The target is a bacterial DUF1476 domain-containing protein.

Target sequence: MTTFDEREQGFERKFAHDQELEFKATARRNRLLGEWAAGLMGLATAEEYARAVVKSDFEQPGDEDVLRKVFEDLKGAGVSTTEGEVRMKMAELLAQAREQIKSE

Starting minibinder: QDDDDEDEEEIRRLKRRIRVLARILRRLKRSGADGEEHEDIIARIIKSLKRLIRLLKRYQRRTGGADDDEDNAELRALIEFLKELQ

The two are predicted to dock like this:
Amino acid sequence: MTTFDEREQGFERKFAHDQELEFKATARRNRLLGEWAAGLMGLATAEEYARAVVKSDFEQPGDEDVLRKVFEDLKGAGVSTTEGEVRMKMAELLAQAREQIKSE
Amino acid sequence: QDDDDEDEEEIRRLKRRIRVLARILRRLKRSGADGEEHEDIIARIIKSLKRLIRLLKRYQRRTGGADDDEDNAELRALIEFLKELQ
């Protein structure tokens, strides 16, 4: 039988597991986003750009640094896009990343 | 009085988040996994922990400092662990 203290410990363990999955999903989402944008920009080495996108998420909390970097890089390369379109792609790729992690 | 209660609640929330992230970080470091994605996840967790610890210290200063010596020792050990990972 689970006591109240054991229940609290169980909730923390589940919460930590859920948070670990989200960190994995976010990192994967950022790599996928960089590969997508590199394709639109016609970059020869999509992997290098994807790494730069992943590293841009280390600078400030939240997704805004990643969104800004990718949107501005796309605009600078002459790709027709909007901030809203990039934001929607980020949401789509996060869902994809979550699904990939579930199958692992 | 109401402000103190809100600060204490935030301190509890921050401590819980820090404990959770530290558990994840230790598990990832123990797992033996490697690779670019694994290192990116670790770096992101370290960044989050540093921000949360800074915020926690700010709230603790507003409420009078070291309320729990065991929590402070755990926090100091975590800070030393983070320094070694850099």

Every structure and every effect on binding described here is a computational prediction rather than a measurement.

## Design 1: R19Y

The starting design is the current lead, and its Arg19, on helix 1, forms a salt bridge with target Glu12. In the R19Y variant, predicted recognition of the target is poorer. No reliable binding arrangement emerges, possibly because neutral tyrosine cannot replace the charge pairing.

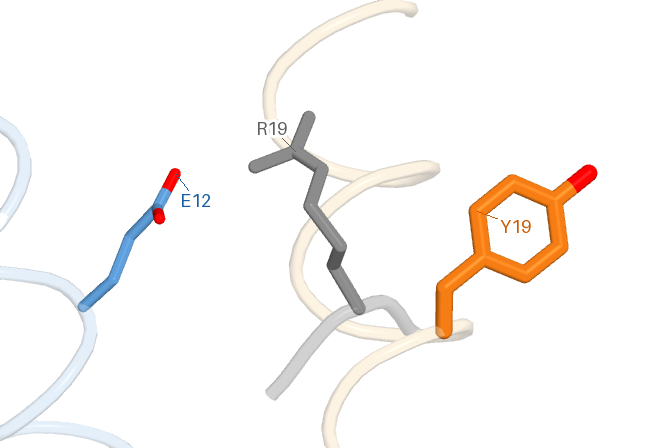
R19Y near target Glu12, with the old side chain in gray, the new one in orange and target residues in blue. These views use one predicted model apiece and draw its polar contacts as dashes; the discussion ignores those that don't recur across predictions.

## Design 2: I41A

Binder Ile41, on helix 2, rests against target Phe23 and Lys24. Predicted affinity after I41A is reduced, and the binder's placement becomes uncertain. Alanine is probably too short to cover the aromatic ring and the lysine's hydrocarbon stem.

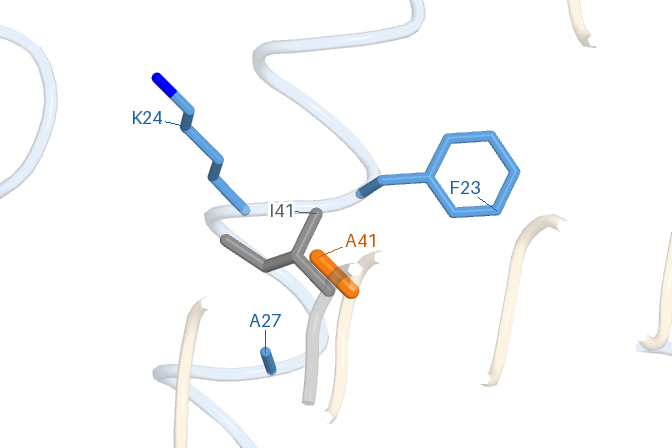
I41A beside target Phe23, Lys24 and Ala27.

## Design 3: L28K

Binder Leu28, on helix 1, only grazes target Glu20. With L28K, the interaction is predicted to be strongly disfavored, and no convincing complex forms. That faint contact does not explain the drop. Leucine may instead help hold the binder's own helices together.

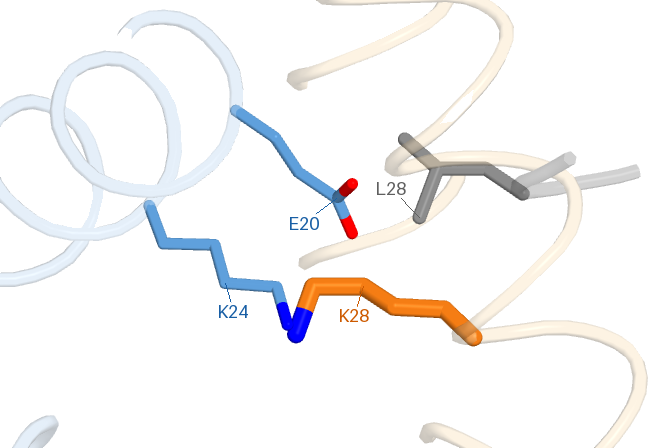
L28K overlaid on the lead's pose, near target Glu20 and Lys24.

## Design 4: I45L

Binder Ile45, on helix 2, leans on target Phe23. Swapped into the current lead, I45L impairs predicted binding and leaves the docking uncertain. Leucine has the same size and greasiness but branches farther from the backbone, so shape seems to matter here.

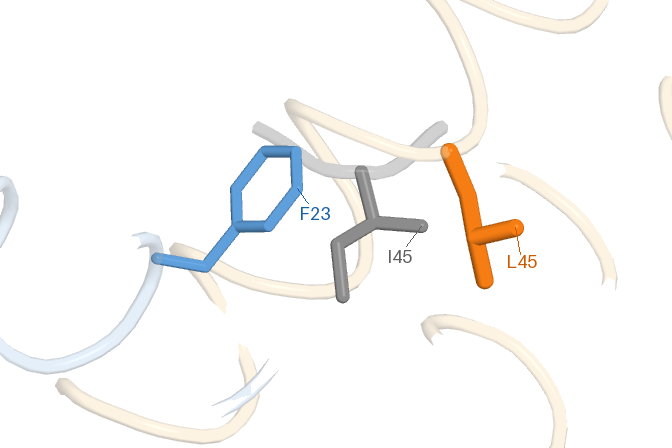
I45L overlaid on the lead's pose, beside target Phe23.

## Design 5: R51F

Binder Arg51, on helix 2, brushes Pro61 in a target loop. The R51F variant is predicted to be on par with the current lead. The new phenylalanine lies against that proline, and binder Glu37 picks up target Lys24. Rings often pair well with proline, but this peripheral contact apparently adds little, and the mutation is not kept.

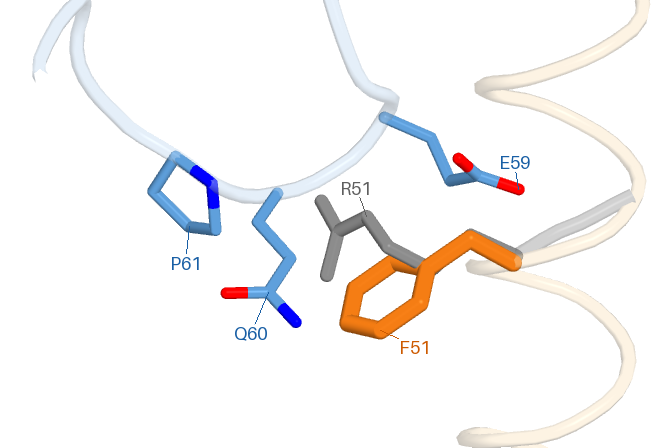
R51F beside target Glu59, Gln60 and Pro61.

## Design 6: R44W/K47R

Both positions are on binder helix 2. Arg44 touches target Phe23, Thr26 and Phe58 and forms a salt bridge with Asp57. Lys47 lies along target Phe58, Glu59 and Gln60, hydrogen bonding to the backbone of Asp57, Phe58 and Gln60.

So here's the deal with R44W/K47R: it is predicted to bind worse, with no dependable pose. Tryptophan may crowd the site, or arginine may fit the backbone bonds poorly. The two effects can't be separated.

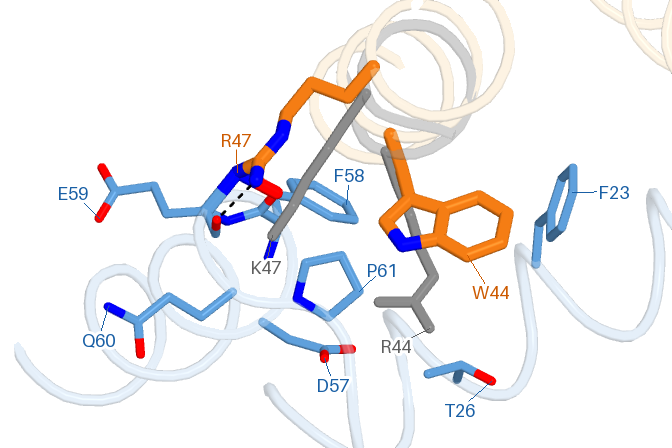
R44W/K47R among target Phe23, Thr26, Asp57, Phe58 and Gln60.

## Design 7: R23M/R44N

Binder Arg23, on helix 1, sits near the like charge of target Arg13, while binder Arg44 bridges to target Asp57 and touches Phe23, Thr26 and Phe58. In the R23M/R44N variant, predicted recognition is about equal to the current lead's, so neither mutation is kept.

Met23 meets target Ala16, Asn44 retains only target Phe23, and binder Asp40 loses target Phe58. Relieving the repulsion might offset those losses, though neither mutation is tested alone.

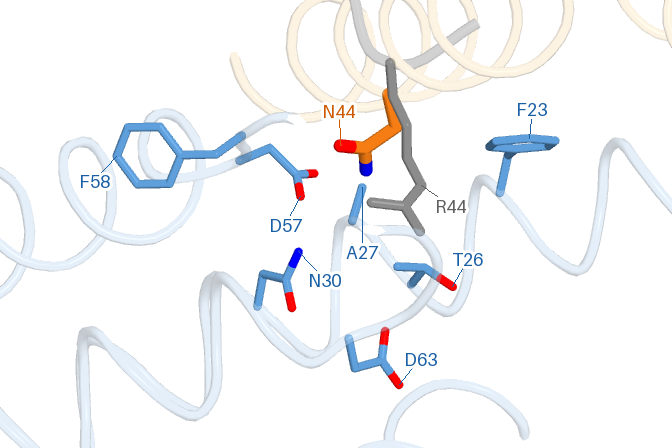
R44N among target Phe23, Thr26, Asp57 and Phe58.

## Design 8: E36K/R51I

Binder Glu36, on helix 2, forms a salt bridge with target Arg51. The binder's own Arg51 just reaches target Pro61. Predicted affinity after E36K/R51I is reduced, and the complex is poorly defined. Facing an arginine with lysine is the natural suspect, although the isoleucine could contribute.

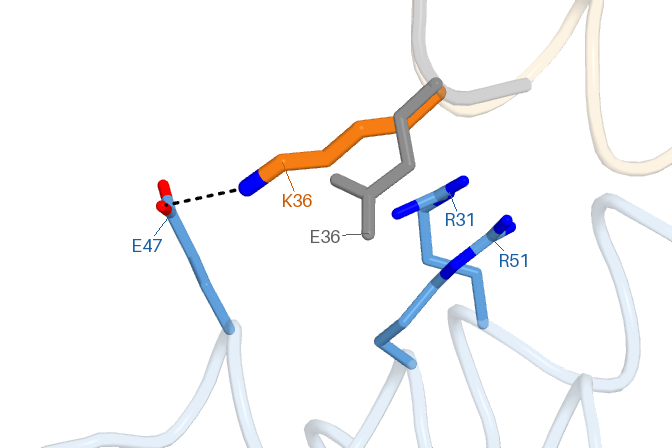
E36K near target Arg31, Glu47 and Arg51.

## Design 9: R44M

This mutation changes only binder Arg44, the partner of target Asp57 and neighbor of Phe23, Thr26 and Phe58. With R44M, the interaction is predicted to be heavily disfavored, with no trustworthy pose. Methionine gives up the salt bridge, but so does asparagine in design 7, so charge alone is an incomplete explanation.

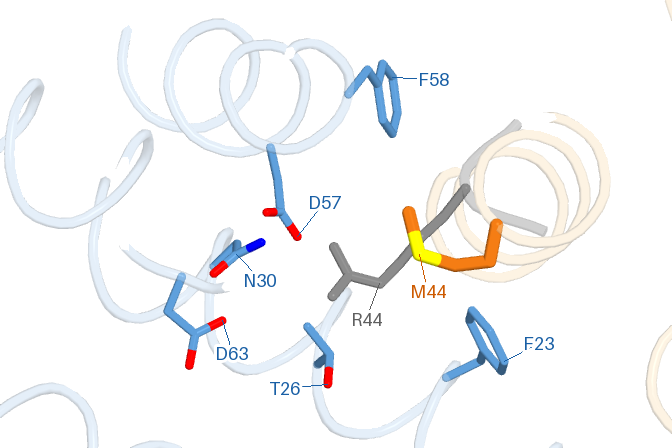
R44M overlaid on the lead's pose, among target Phe23, Thr26, Asp57 and Phe58.

## Design 10: I41Q/A43S

On binder helix 2, Ile41 contacts target Phe23 and Lys24, and Ala43 sits against target Phe58. Introduced into the current lead, I41Q/A43S weakens predicted binding, and the binder finds no clear seat. Both mutations put polar groups against aromatic rings, which plausibly hurts, but their shares are unknown.

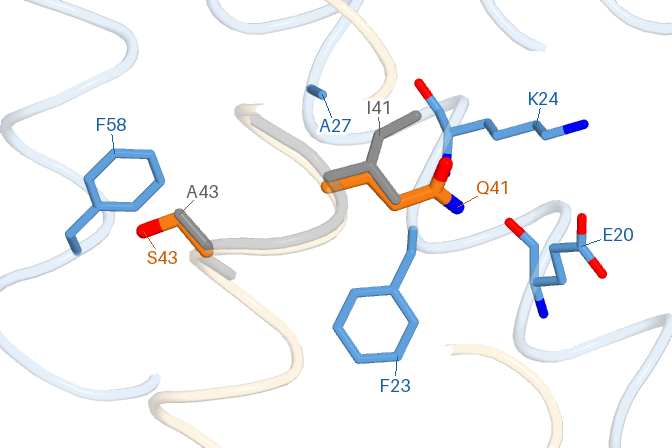
I41Q/A43S overlaid on the lead's pose, near target Phe23, Lys24 and Phe58.

## Design 11: R44L

Leucine replaces binder Arg44, which pairs with target Asp57 amid Phe23, Thr26 and Phe58. The R44L variant is predicted to bind more loosely than the current lead, and its orientation is unresolved. In this sequence, a branched hydrophobic side chain apparently cannot make up for what arginine provides.

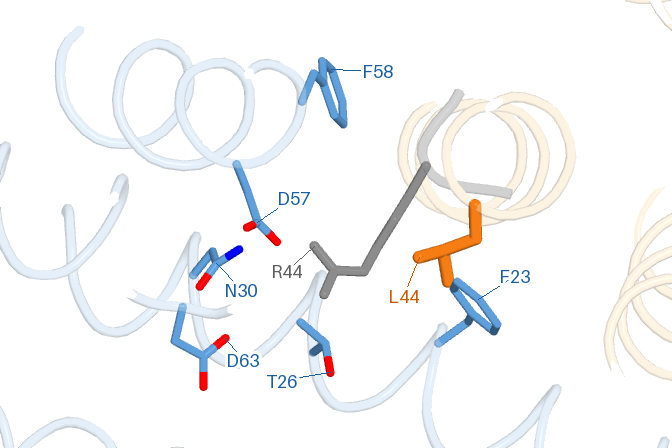
R44L overlaid on the lead's pose, among target Phe23, Thr26, Asp57 and Phe58.

## Design 12: E37R

Binder Glu37, on helix 2, lies against target Arg28 and forms a salt bridge with it. Here's the deal with E37R: predicted binding is much worse, and no credible complex appears. The mutation likely turns attraction into repulsion on a basic stretch that also includes target Lys24 and Arg31.

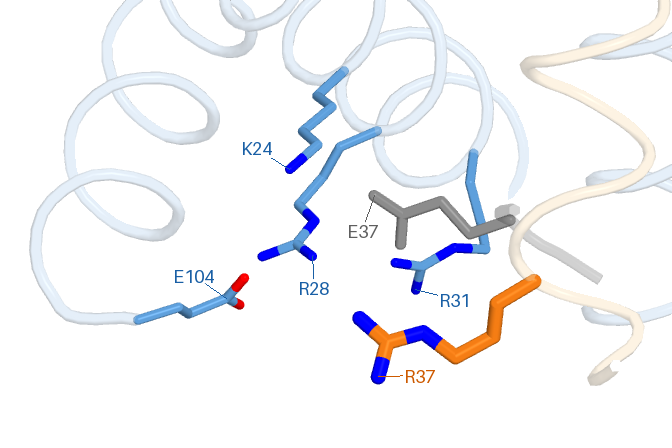
E37R overlaid on the lead's pose, near target Lys24, Arg28 and Arg31.

## Design 13: E36W

Tryptophan replaces binder Glu36, the salt bridge partner of target Arg51. In the E36W variant, predicted recognition roughly matches the current lead's, and the mutation is left behind.

Trp36 spreads over target Arg31, Arg51 and Val54 and hydrogen bonds to Glu47, while binder Asp40 loses target Phe58. The ring's broad contact may compensate for the missing charge pair.

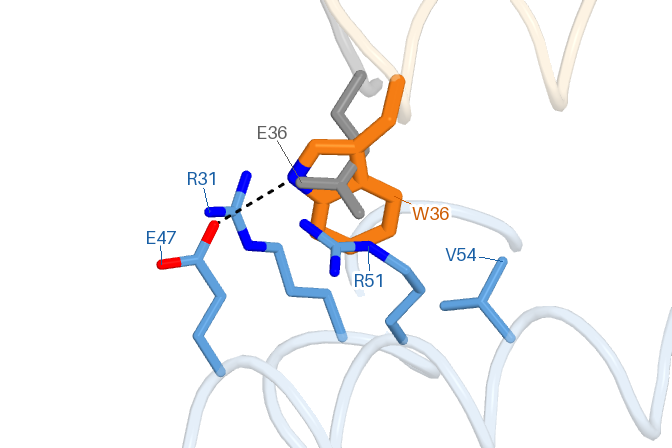
E36W among target Arg31, Glu47, Arg51 and Val54.

## Design 14: I41V/R44L

Binder Ile41 and Arg44 both touch target Phe23. Ile41 also meets target Lys24, and Arg44 reaches Thr26, Asp57 and Phe58. Predicted affinity after I41V/R44L is sharply reduced, with no settled pose. The drop exceeds that of R44L alone, suggesting that even one carbon less at position 41 is costly.

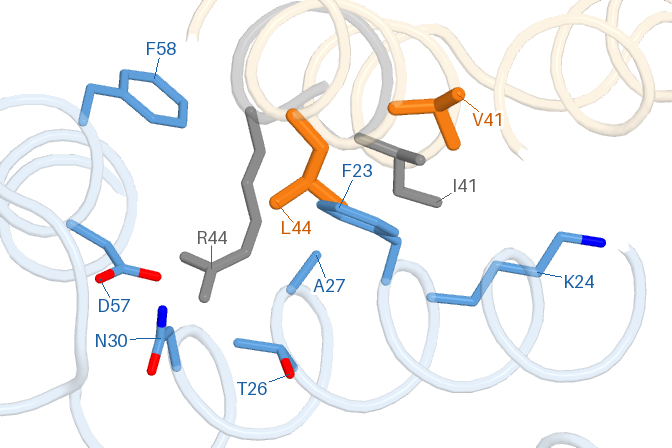
I41V/R44L overlaid on the lead's pose, near target Phe23, Lys24, Asp57 and Phe58.

## Design 15: R16Y

Binder Arg16, on helix 1, makes only glancing contact with target Glu8, Phe11 and Glu12. With R16Y, the interaction is predicted to be favored, and this design becomes the current lead.

Tyr16 settles against target Glu12 and Phe15 and hydrogen bonds to the Glu12 backbone. A flat ring with a polar tip probably suits this mixed surface better than a flexible, loosely engaged arginine.

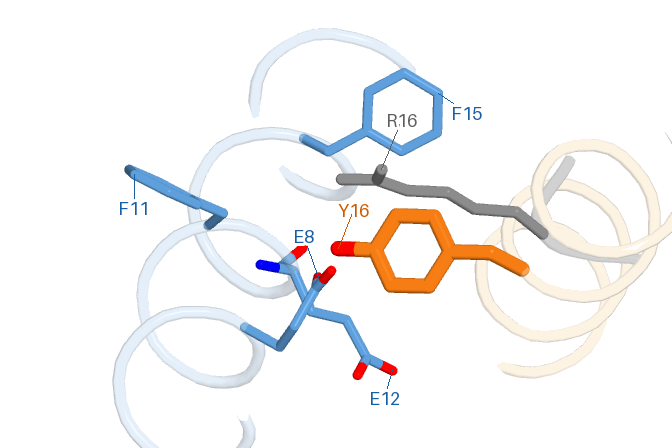
R16Y beside target Glu8, Phe11, Glu12 and Phe15.

## Design 16: E37I/I45Q

In the current lead, binder Glu37 pairs with target Arg28, and binder Ile45 touches target Phe23. Swapped in together, E37I/I45Q severely impairs predicted binding, leaving the pose in doubt. Losing the salt bridge and making an aromatic contact polar could each be responsible.

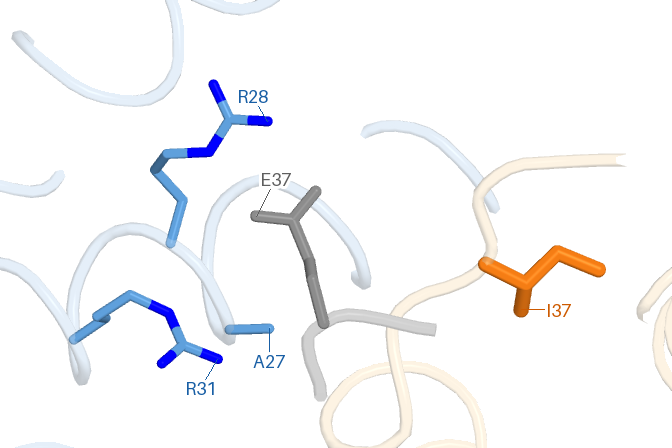
E37I overlaid on the lead's pose, near target Ala27, Arg28 and Arg31.

## Design 17: L21I

Binder Leu21, on helix 1, contacts target Phe23. The L21I variant is predicted to bind far more tightly and takes over as the current lead, carrying R16Y with it.

Ile21 still touches target Phe23. Meanwhile, binder Arg19 loses its bridge to target Glu12, binder Ile41 loses target Phe23, and binder Glu36 approaches the like charge of target Glu47. These contacts don't explain the gain. The altered branching may change how the binder's helices sit together.

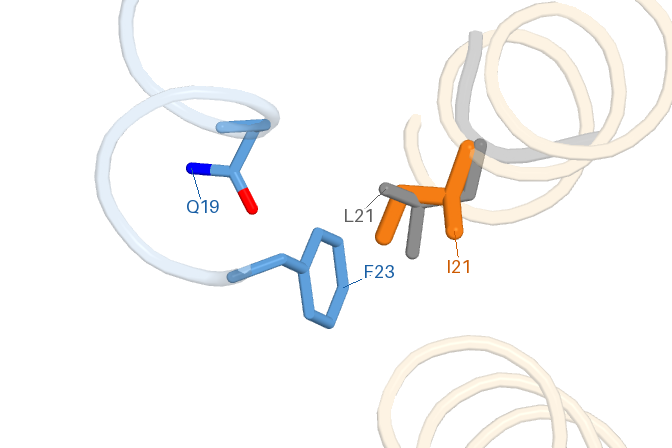
L21I beside target Gln19 and Phe23.

## Design 18: V20I/R44L

Binder Val20, on helix 1, touches target Phe15 and Ala16. Binder Arg44 now contacts target Thr26 and Ala27 and still bridges to Asp57. So here's the deal with V20I/R44L: it is predicted to bind better, and both mutations join the current lead.

Ile20 keeps valine's contacts and adds target Glu12. Leu44 nestles among target Phe23, Thr26, Ala27, Asp57 and Phe58. Binder Arg19 regains target Glu12, Ile41 regains target Phe23, and Glu37 meets target Lys24. Binder Glu36 moves clear of target Glu47, although binder Lys47 loses its hydrogen bond to the target's Phe58 backbone.

R44L alone lowers predicted binding in the starting design. Either the newer background lets leucine fit or V20I outweighs its cost, so neither mutation can be credited separately.

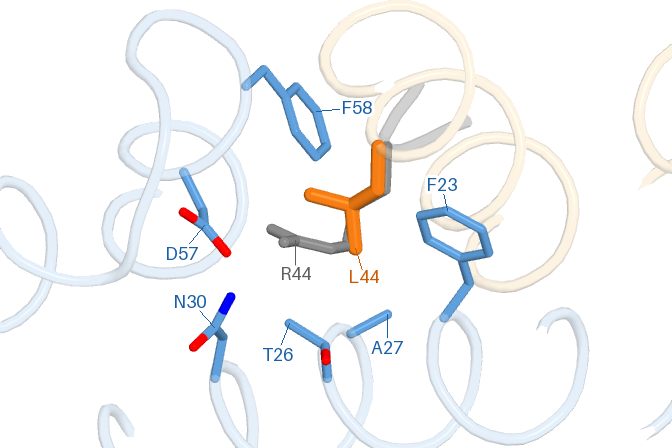
R44L among target Phe23, Thr26, Ala27, Asp57 and Phe58.

## Design 19: I24V

Binder Ile24, on helix 1, lies across target Ala16, Gln19 and Glu20. In the I24V variant, predicted recognition is about the same as in the current lead, which keeps isoleucine. Val24 holds target Ala16 and Glu20 but loses Gln19, and binder Lys47 loses target Pro61. Those contacts appear dispensable.

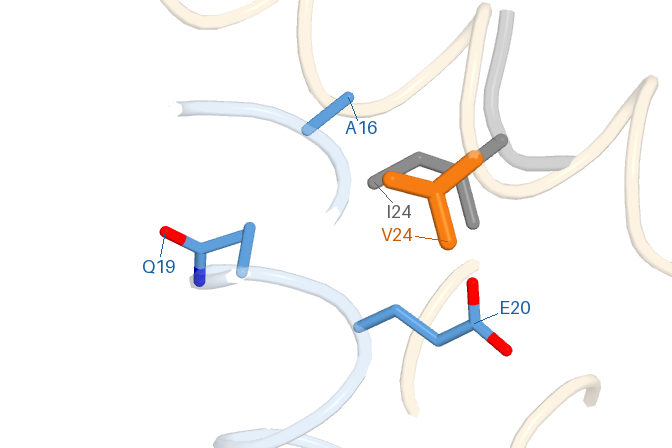
I24V beside target Ala16, Gln19 and Glu20.

## What this target wants

The best design overall is design 18, which carries R16Y/V20I/L21I/R44L. It has a confidently modelled interface and is predicted to bind far better than the starting design.

Final sequence: QDDDDEDEEEIRRLKYRIRIIARILRRLKRSGADGEEHEDIIALIIKSLKRLIRLLKRYQRRTGGADDDEDNAELRALIEFLKELQ

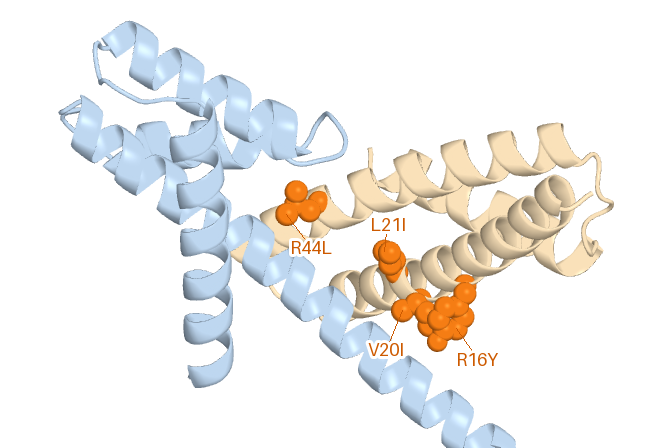
The final complex, with the target in pale blue, the binder in pale orange and side chains that differ from the start as orange spheres.

The predictions favor closely fitted hydrophobic side chains around target Phe23, particularly isoleucine at binder positions 21, 41 and 45. Shape matters, since exchanging leucine and isoleucine shifts predicted binding in both places tried. Near target Glu12 and Phe15, the predictions favor binder Tyr16, with Ile20 alongside in the best design. Binder Leu44 fits between target Phe23 and Phe58 in that design, but arginine fares better in the starting sequence.

Around this core, the predictions favor complementary charges, especially binder Arg19 opposite target Glu12 and binder Glu37 opposite target Arg28. The final model also pairs binder Arg23 with target Glu12, Arg27 with target Glu20, and Glu36 and Asp40 with target Arg51. Binder Lys47 grips the backbone of target Asp57 and Gln60. There is some freedom at binder positions 24, 36 and 51, which accept valine, tryptophan and phenylalanine, respectively, with no clear predicted gain.

The predictions argue against shrinking binder Ile41, placing positive charge opposite the target's arginines, and putting lysine at binder position 28. Polar replacements facing target Phe23 and Phe58 also look risky, though that evidence comes only from paired mutations.